# Side-chain replacements in a minibinder directed at SWI6

A tyrosine flanked by glycines, set in a loop, was the most distinctive residue of the site examined here. It belonged to the target, the APSES-type helix-turn-helix domain of the transcription factor SWI6 from Pyricularia oryzae, which was paired with a helical minibinder of 91 residues. All structures and outcomes were computed, and none was confirmed by experiment.

Target sequence: IYTAVYSNVEVYEFEVNGVAVMKRIGDSKLNATQILKVAGVEKGKRTKILEKEIQTGEHEKVQGGYGKYQGTWIKYERALEVCRQYGVEELLRPLLEYNRNPDGSVSQ

Starting binder: MKNKLTLAQLKEFMDAIVPFVKANDDNEEVLDAGDYLDQAYMAAAQGDKEAIDILYEYLREFMDLLIRVSSPESAREIARIKARFEYLANQ

In the starting model, that tyrosine, target Y66, lay against M14, V18 and V21 of the binder's first helix and L37 and D38 of its second. Binder D38 also hydrogen-bonded to the backbone of target Y66 and G67. Acidic binder residues formed salt bridges around this centre: D25 with target K43, D26 with target R46, and D32 and D35 with target K68.

A script chose the replacements, and each mutant was built on and compared with the best design so far, termed the incumbent. Residues below belong to the binder unless identified as the target's.

## A45→R/E57→Y/S71→G/S74→E

The mutant A45→R/E57→Y/S71→G/S74→E left predicted affinity essentially unchanged. None of these positions, scattered from the second helix to the fourth, had a consistent contact with the target before or after replacement. Elsewhere, D38 ceased to rest against target G65, as did M42 against target S7, at no evident cost. The starting design remained the incumbent.

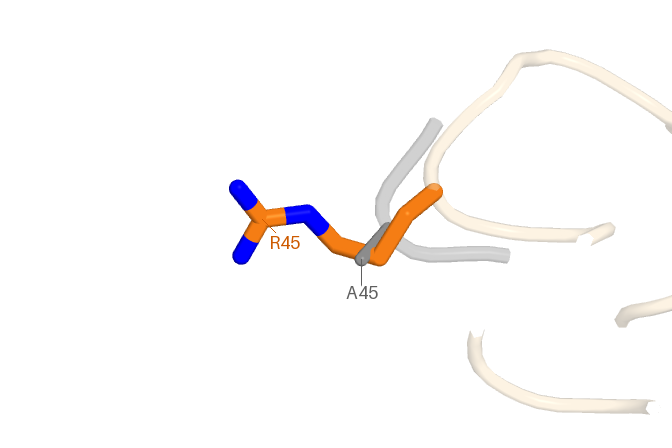
The binder replacement A45→R, with the old side chain in gray and the new in orange; target residues, blue in these close-ups, are too distant to appear here. Dashes in these pictures mark polar contacts in a single prediction; the description keeps to bonds found in a majority of the models.

## V18→L/D25→W/V30→K/F62→L

With V18→L/D25→W/V30→K/F62→L, the modelled interaction got weaker, and the mutant was set aside. V18 had lain against target Y66, which V30 and F62 only grazed, while the loop residue D25 had paired with target K43. The mutant could not be placed reliably on the target, so its contacts were unknown. Exchanging a salt-bridging carboxylate for a bulky indole was a plausible cause, as was adding a lysine near a basic surface, but the effects could not be separated.

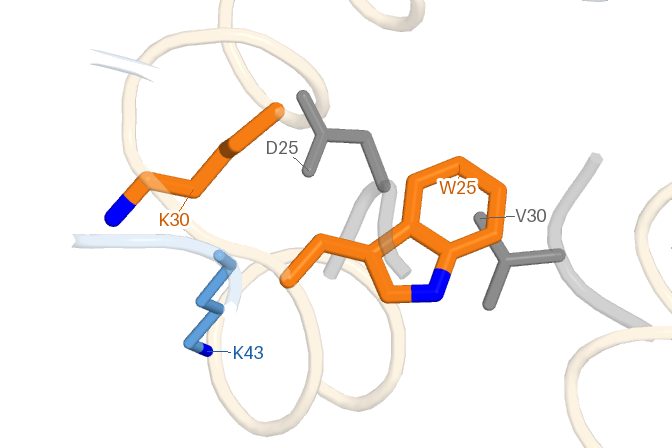
The binder replacements D25→W and V30→K, shown with target K43.

## L37→M/D53→Q

Neither a predicted gain nor a loss followed from L37→M/D53→Q. Methionine, hydrophobic like leucine but more flexible, kept the contact with target Y66, and F62 also settled against that ring. Position 53, in the third helix, had no lasting target contact in either form. The incumbent was retained.

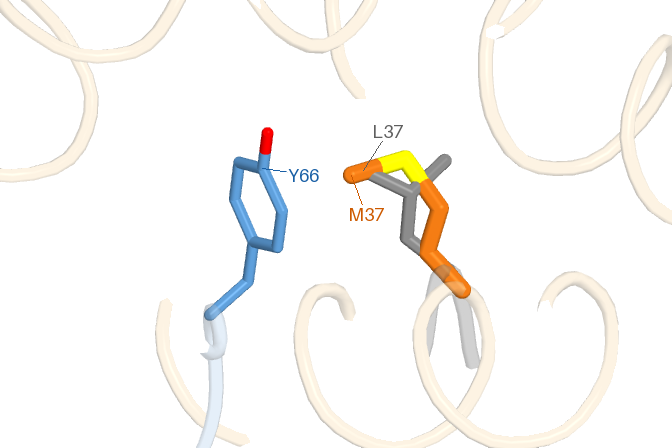
The binder replacement L37→M beside target Y66.

## V18→K/D35→S/Q39→N

The combination V18→K/D35→S/Q39→N was predicted to improve binding and became the incumbent. K18 preserved valine's contact with target Y66 and added a hydrogen bond to the backbone of target G64, a dual role suited to a long aliphatic chain ending in an amine. S35 gave up the salt bridge and packing with target K68, but kept the hydrogen bond to its backbone and came to lie against target Y6. N39 hydrogen-bonded to the backbone of target V5 and S7, whereas the longer glutamine had found no regular partner. D25 also gained packing against target K43.

The new bonds to the target's main chain probably outweighed the lost ion pair, although no single replacement could be credited.

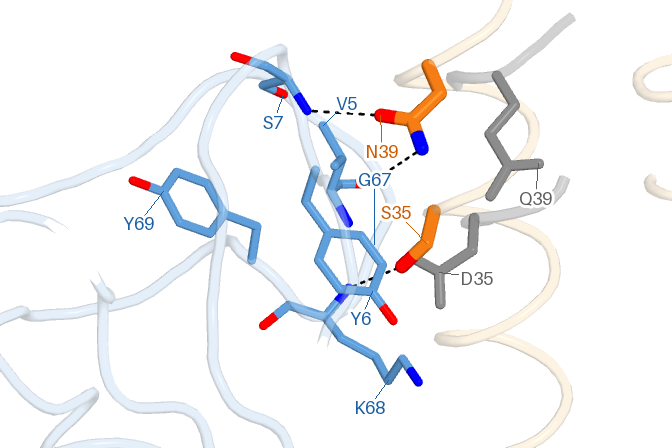
The binder replacements D35→S and Q39→N, with target V5, Y6, S7, G67, K68 and Y69.

## A23→K/L37→M

The modelled interaction was about as strong with A23→K/L37→M as without, and the incumbent stood. K23, in the first helix, merely brushed target K43, where alanine had made no persistent contact. M37 again took over leucine's place against target Y66, suggesting that either side chain could fill this position.

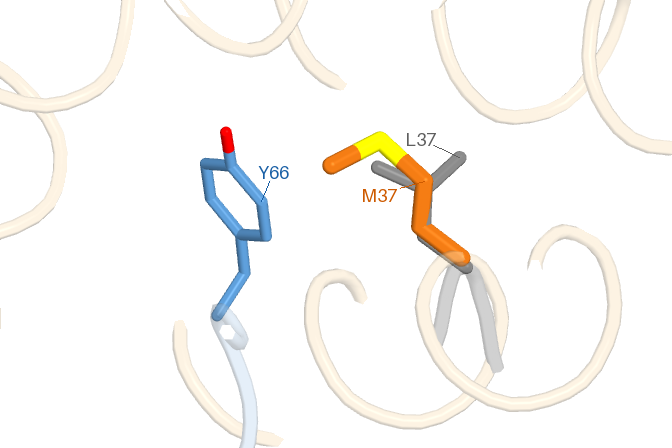
The binder replacement L37→M and the neighbouring target Y66.

## D15→R/M42→V/D53→Q/N90→G

Predicted affinity rose with D15→R/M42→V/D53→Q/N90→G, and all four replacements were carried forward. In the second helix, M42 had touched target S7 and N8. The smaller valine touched only the serine, and the unchanged Q46 gained a hydrogen bond to target N8. R15 skimmed target Y66 just as aspartate had, while positions 53 and 90 stayed outside the interface. Shortening residue 42 may have given Q46 access to the asparagine, but the contacts did not establish which replacement mattered.

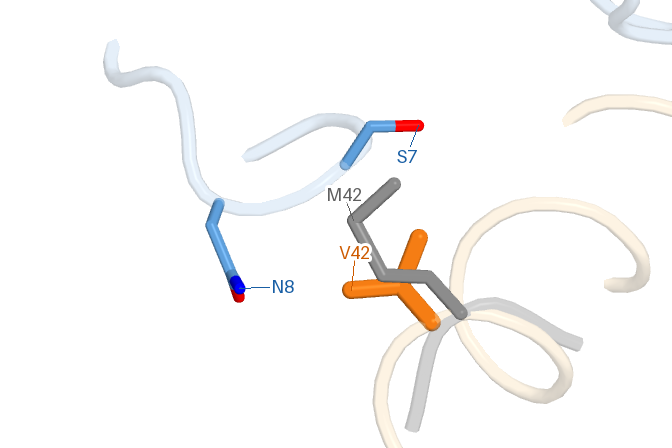
The binder replacement M42→V, with target S7 and N8.

## V21→W/D25→E/L31→M/D38→L

A large predicted loss accompanied V21→W/D25→E/L31→M/D38→L, which was discarded. In the incumbent, V21 met target Y66, D25 paired with target K43, L31 leaned on target K68, and D38 bonded to the backbone of target Y66 and G67. No dependable arrangement of the mutant complex emerged. A carboxylate suits the exposed backbone amides of a glycine-rich loop, whereas a leucine side chain cannot accept hydrogen bonds. D38→L was therefore a likely contributor, though tryptophan at position 21 might also have crowded the target tyrosine.

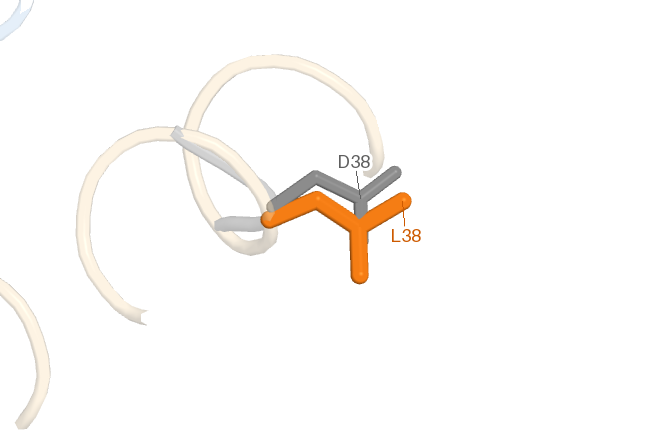
The binder replacement D38→L, with the earlier binder superimposed on the mutant and no target residue near enough to draw.

## M14→I/R15→W/K18→Y/A23→Y

The mutant M14→I/R15→W/K18→Y/A23→Y, altered only in the first helix, was expected to reduce affinity and was not kept. I14 retained methionine's packing and main-chain hydrogen bond with target Y66, and positions 15 and 23 remained marginal. Y18 still lay against target Y66 but lacked lysine's bond to target G64, and N39 lost its bond to target V5. Although I17 gained a contact with target Y66, the added packing apparently did not compensate for the missing polar interactions.

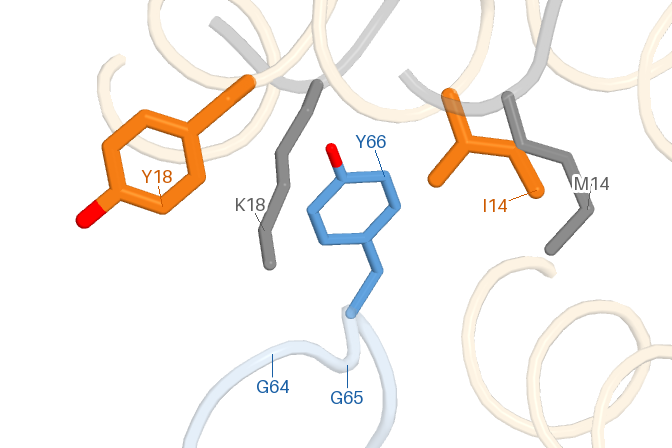
The binder replacements K18→Y and M14→I, with target G64, G65 and Y66.

## M14→F/D25→Y/E28→T/D38→Y

Predicted affinity fell steeply with M14→F/D25→Y/E28→T/D38→Y, leaving the incumbent in place. The replacements removed the carboxylate that held the target's tyrosine loop, together with those of D25 and E28, which in the incumbent paired with target K43 and K37, respectively. They also put a rigid ring where M14 had adjoined target Y66. The mutant's position was too uncertain for contacts to be read, so lost charge pairing and excess bulk both remained conjectures.

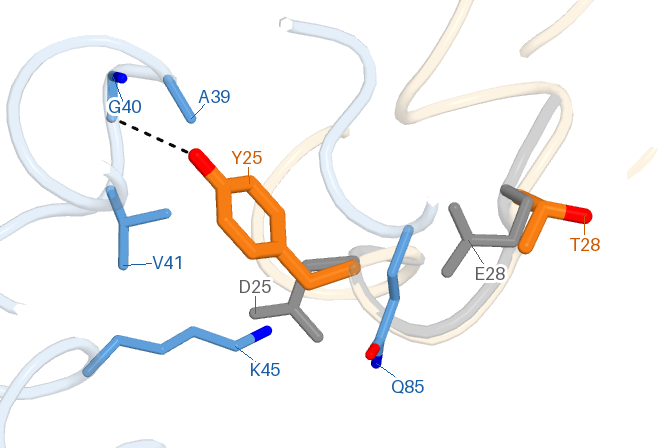
The binder replacements D25→Y and E28→T, with the earlier binder superimposed on the mutant, alongside target A39, G40, V41, K45 and Q85.

## S35→Y/L37→V/Q46→Y

The second-helix mutant S35→Y/L37→V/Q46→Y was predicted to impair binding severely and was rejected. S35 had fitted against target Y6 while bonding to the backbone of target K68, L37 had flanked target Y66, and Q46 had bonded to target N8. The model offered no trustworthy new contacts. Tyrosine may have been too large for the space occupied by serine, although the shorter reach of valine or the loss of the glutamine amide could also have contributed.

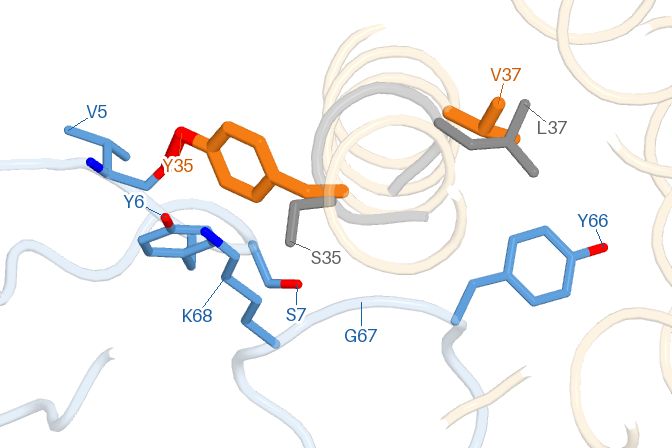
The binder replacements S35→Y and L37→V, with target V5, Y6, S7, Y66, G67 and K68.

## E28→Q/L88→E

The pair E28→Q/L88→E weakened the modelled interaction and was not adopted. E28, in the second helix, had formed a salt bridge with target K37, whereas glutamine made only glancing contact with target G18, V19, A20 and K68. A new hydrogen bond from binder K18 to the backbone of target G65 did not offset the change. Because position 88 lay outside the interface in both forms, the lost charge at position 28 was the likelier explanation.

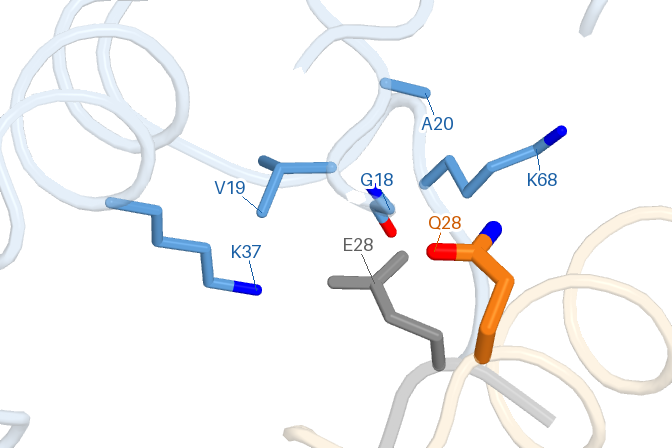
The binder replacement E28→Q, with target G18, V19, A20, K37 and K68.

## L37→M/A43→G

A slight predicted gain came with L37→M/A43→G, which became the incumbent. M37 rested against target Y66 as leucine had, and position 43, further along the second helix, had no stable target contact before or after. The bond between Q46 and target N8 disappeared, implying that it was dispensable. These contacts did not explain the gain, and the earlier mutants containing L37→M had shown no advantage.

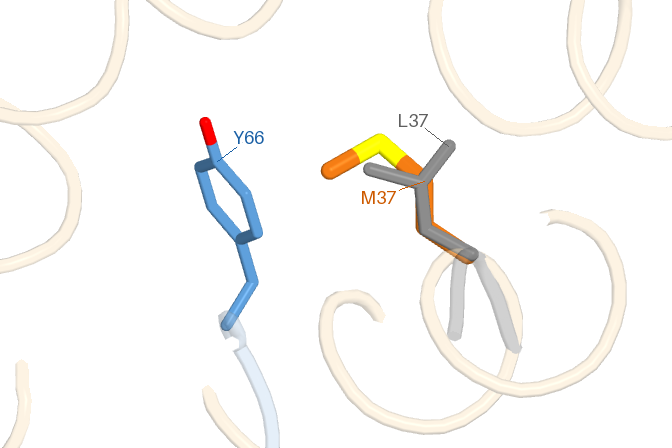
The binder replacement L37→M, drawn with target Y66.

## E28→Q/I52→L

With E28→Q/I52→L, predicted affinity fell, and the incumbent was kept. The salt bridge from position 28 to target K37 again gave way to faint contacts, here with target G18 and K68, while position 52 in the third helix remained uninvolved. Target K37 found other partners in the backbone of D25 and the carboxylate of D26, and the backbone of R15 bonded to target Y66, but N39 lost its bond to target V5. A repeated loss with a different companion replacement strengthened the inference that position 28 needed its negative charge.

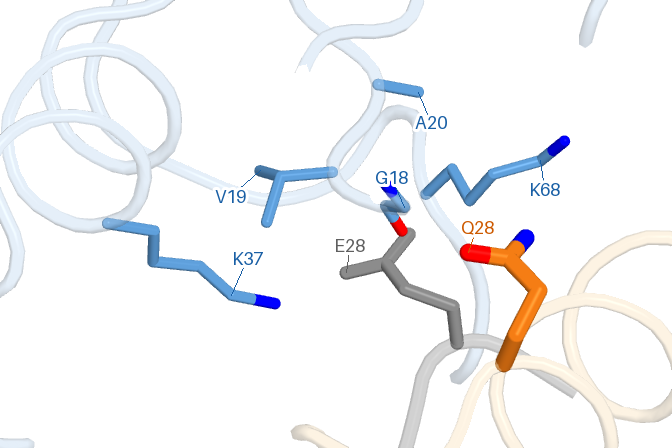
The binder replacement E28→Q among target G18, V19, A20, K37 and K68.

## R15→W/D26→Q/D32→H/D38→Q

The modelled interaction became far weaker with R15→W/D26→Q/D32→H/D38→Q, and the mutant was dropped. R15 had been peripheral, but D26 and D32 had paired with target R46 and K68, and D38 had held the backbone of the target's tyrosine loop. No reliable binding geometry was obtained. Removing these acids probably spoiled the match to a basic surface, even though glutamine and histidine can still form hydrogen bonds.

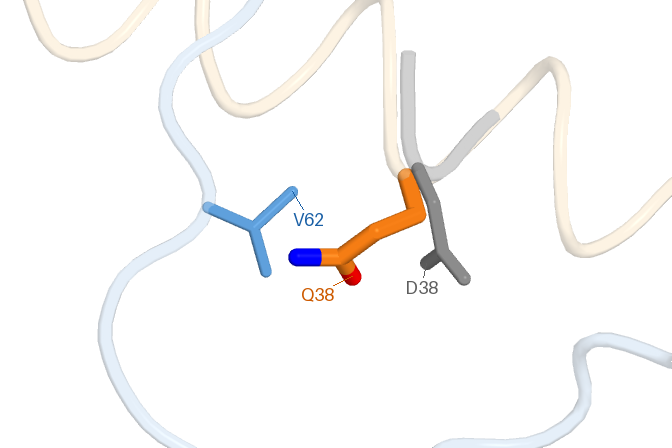
The binder replacement D38→Q, with the earlier binder superimposed on the mutant and target V62 drawn.

## The final design and the preferences of the site

The best design overall was the incumbent carrying D15→R/V18→K/D35→S/L37→M/Q39→N/M42→V/A43→G/D53→Q/N90→G. Its predicted binding was far stronger than that of the starting design, although its interface was modelled with only moderate confidence.

Final binder: MKNKLTLAQLKEFMRAIKPFVKANDDNEEVLDAGSYMDNAYVGAAQGDKEAIQILYEYLREFMDLLIRVSSPESAREIARIKARFEYLAGQ

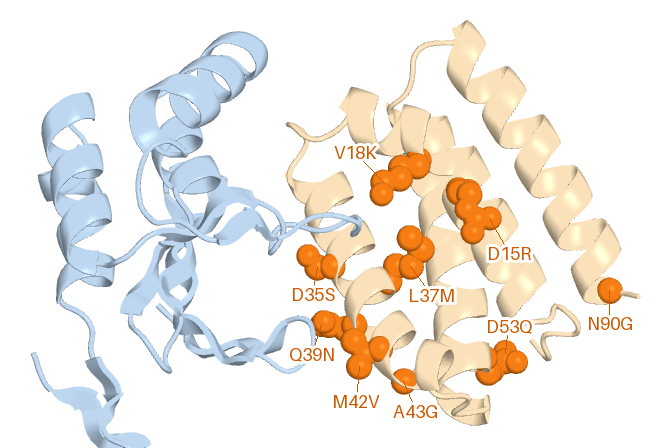
The whole final complex, with the target in pale blue, the binder in pale orange and the side chains that differ from the start as orange spheres.

The predictions favored a largely hydrophobic cradle for target Y66, formed by M14, K18, V21, F62 and either leucine or methionine at position 37. Around it, they favored side chains able to bond to the target's backbone: lysine at 18 for target G64, serine at 35 for target K68, aspartate at 38 for target Y66 and G67, and asparagine at 39 for target V5 and S7. A compact valine at 42 sufficed beside target S7. An acidic rim of D25, D26, E28 and D32 matched target K43, R46, K37 and K68, respectively, with the most direct evidence supporting E28.

Because replacements were always made in groups, these preferences remained inferences. Within that limit, the predictions argued against neutralizing the rim, against placing large aromatic residues at positions 18, 21, 25 or 35, and especially against replacing D38, since every mutant that lacked it suffered a large predicted loss.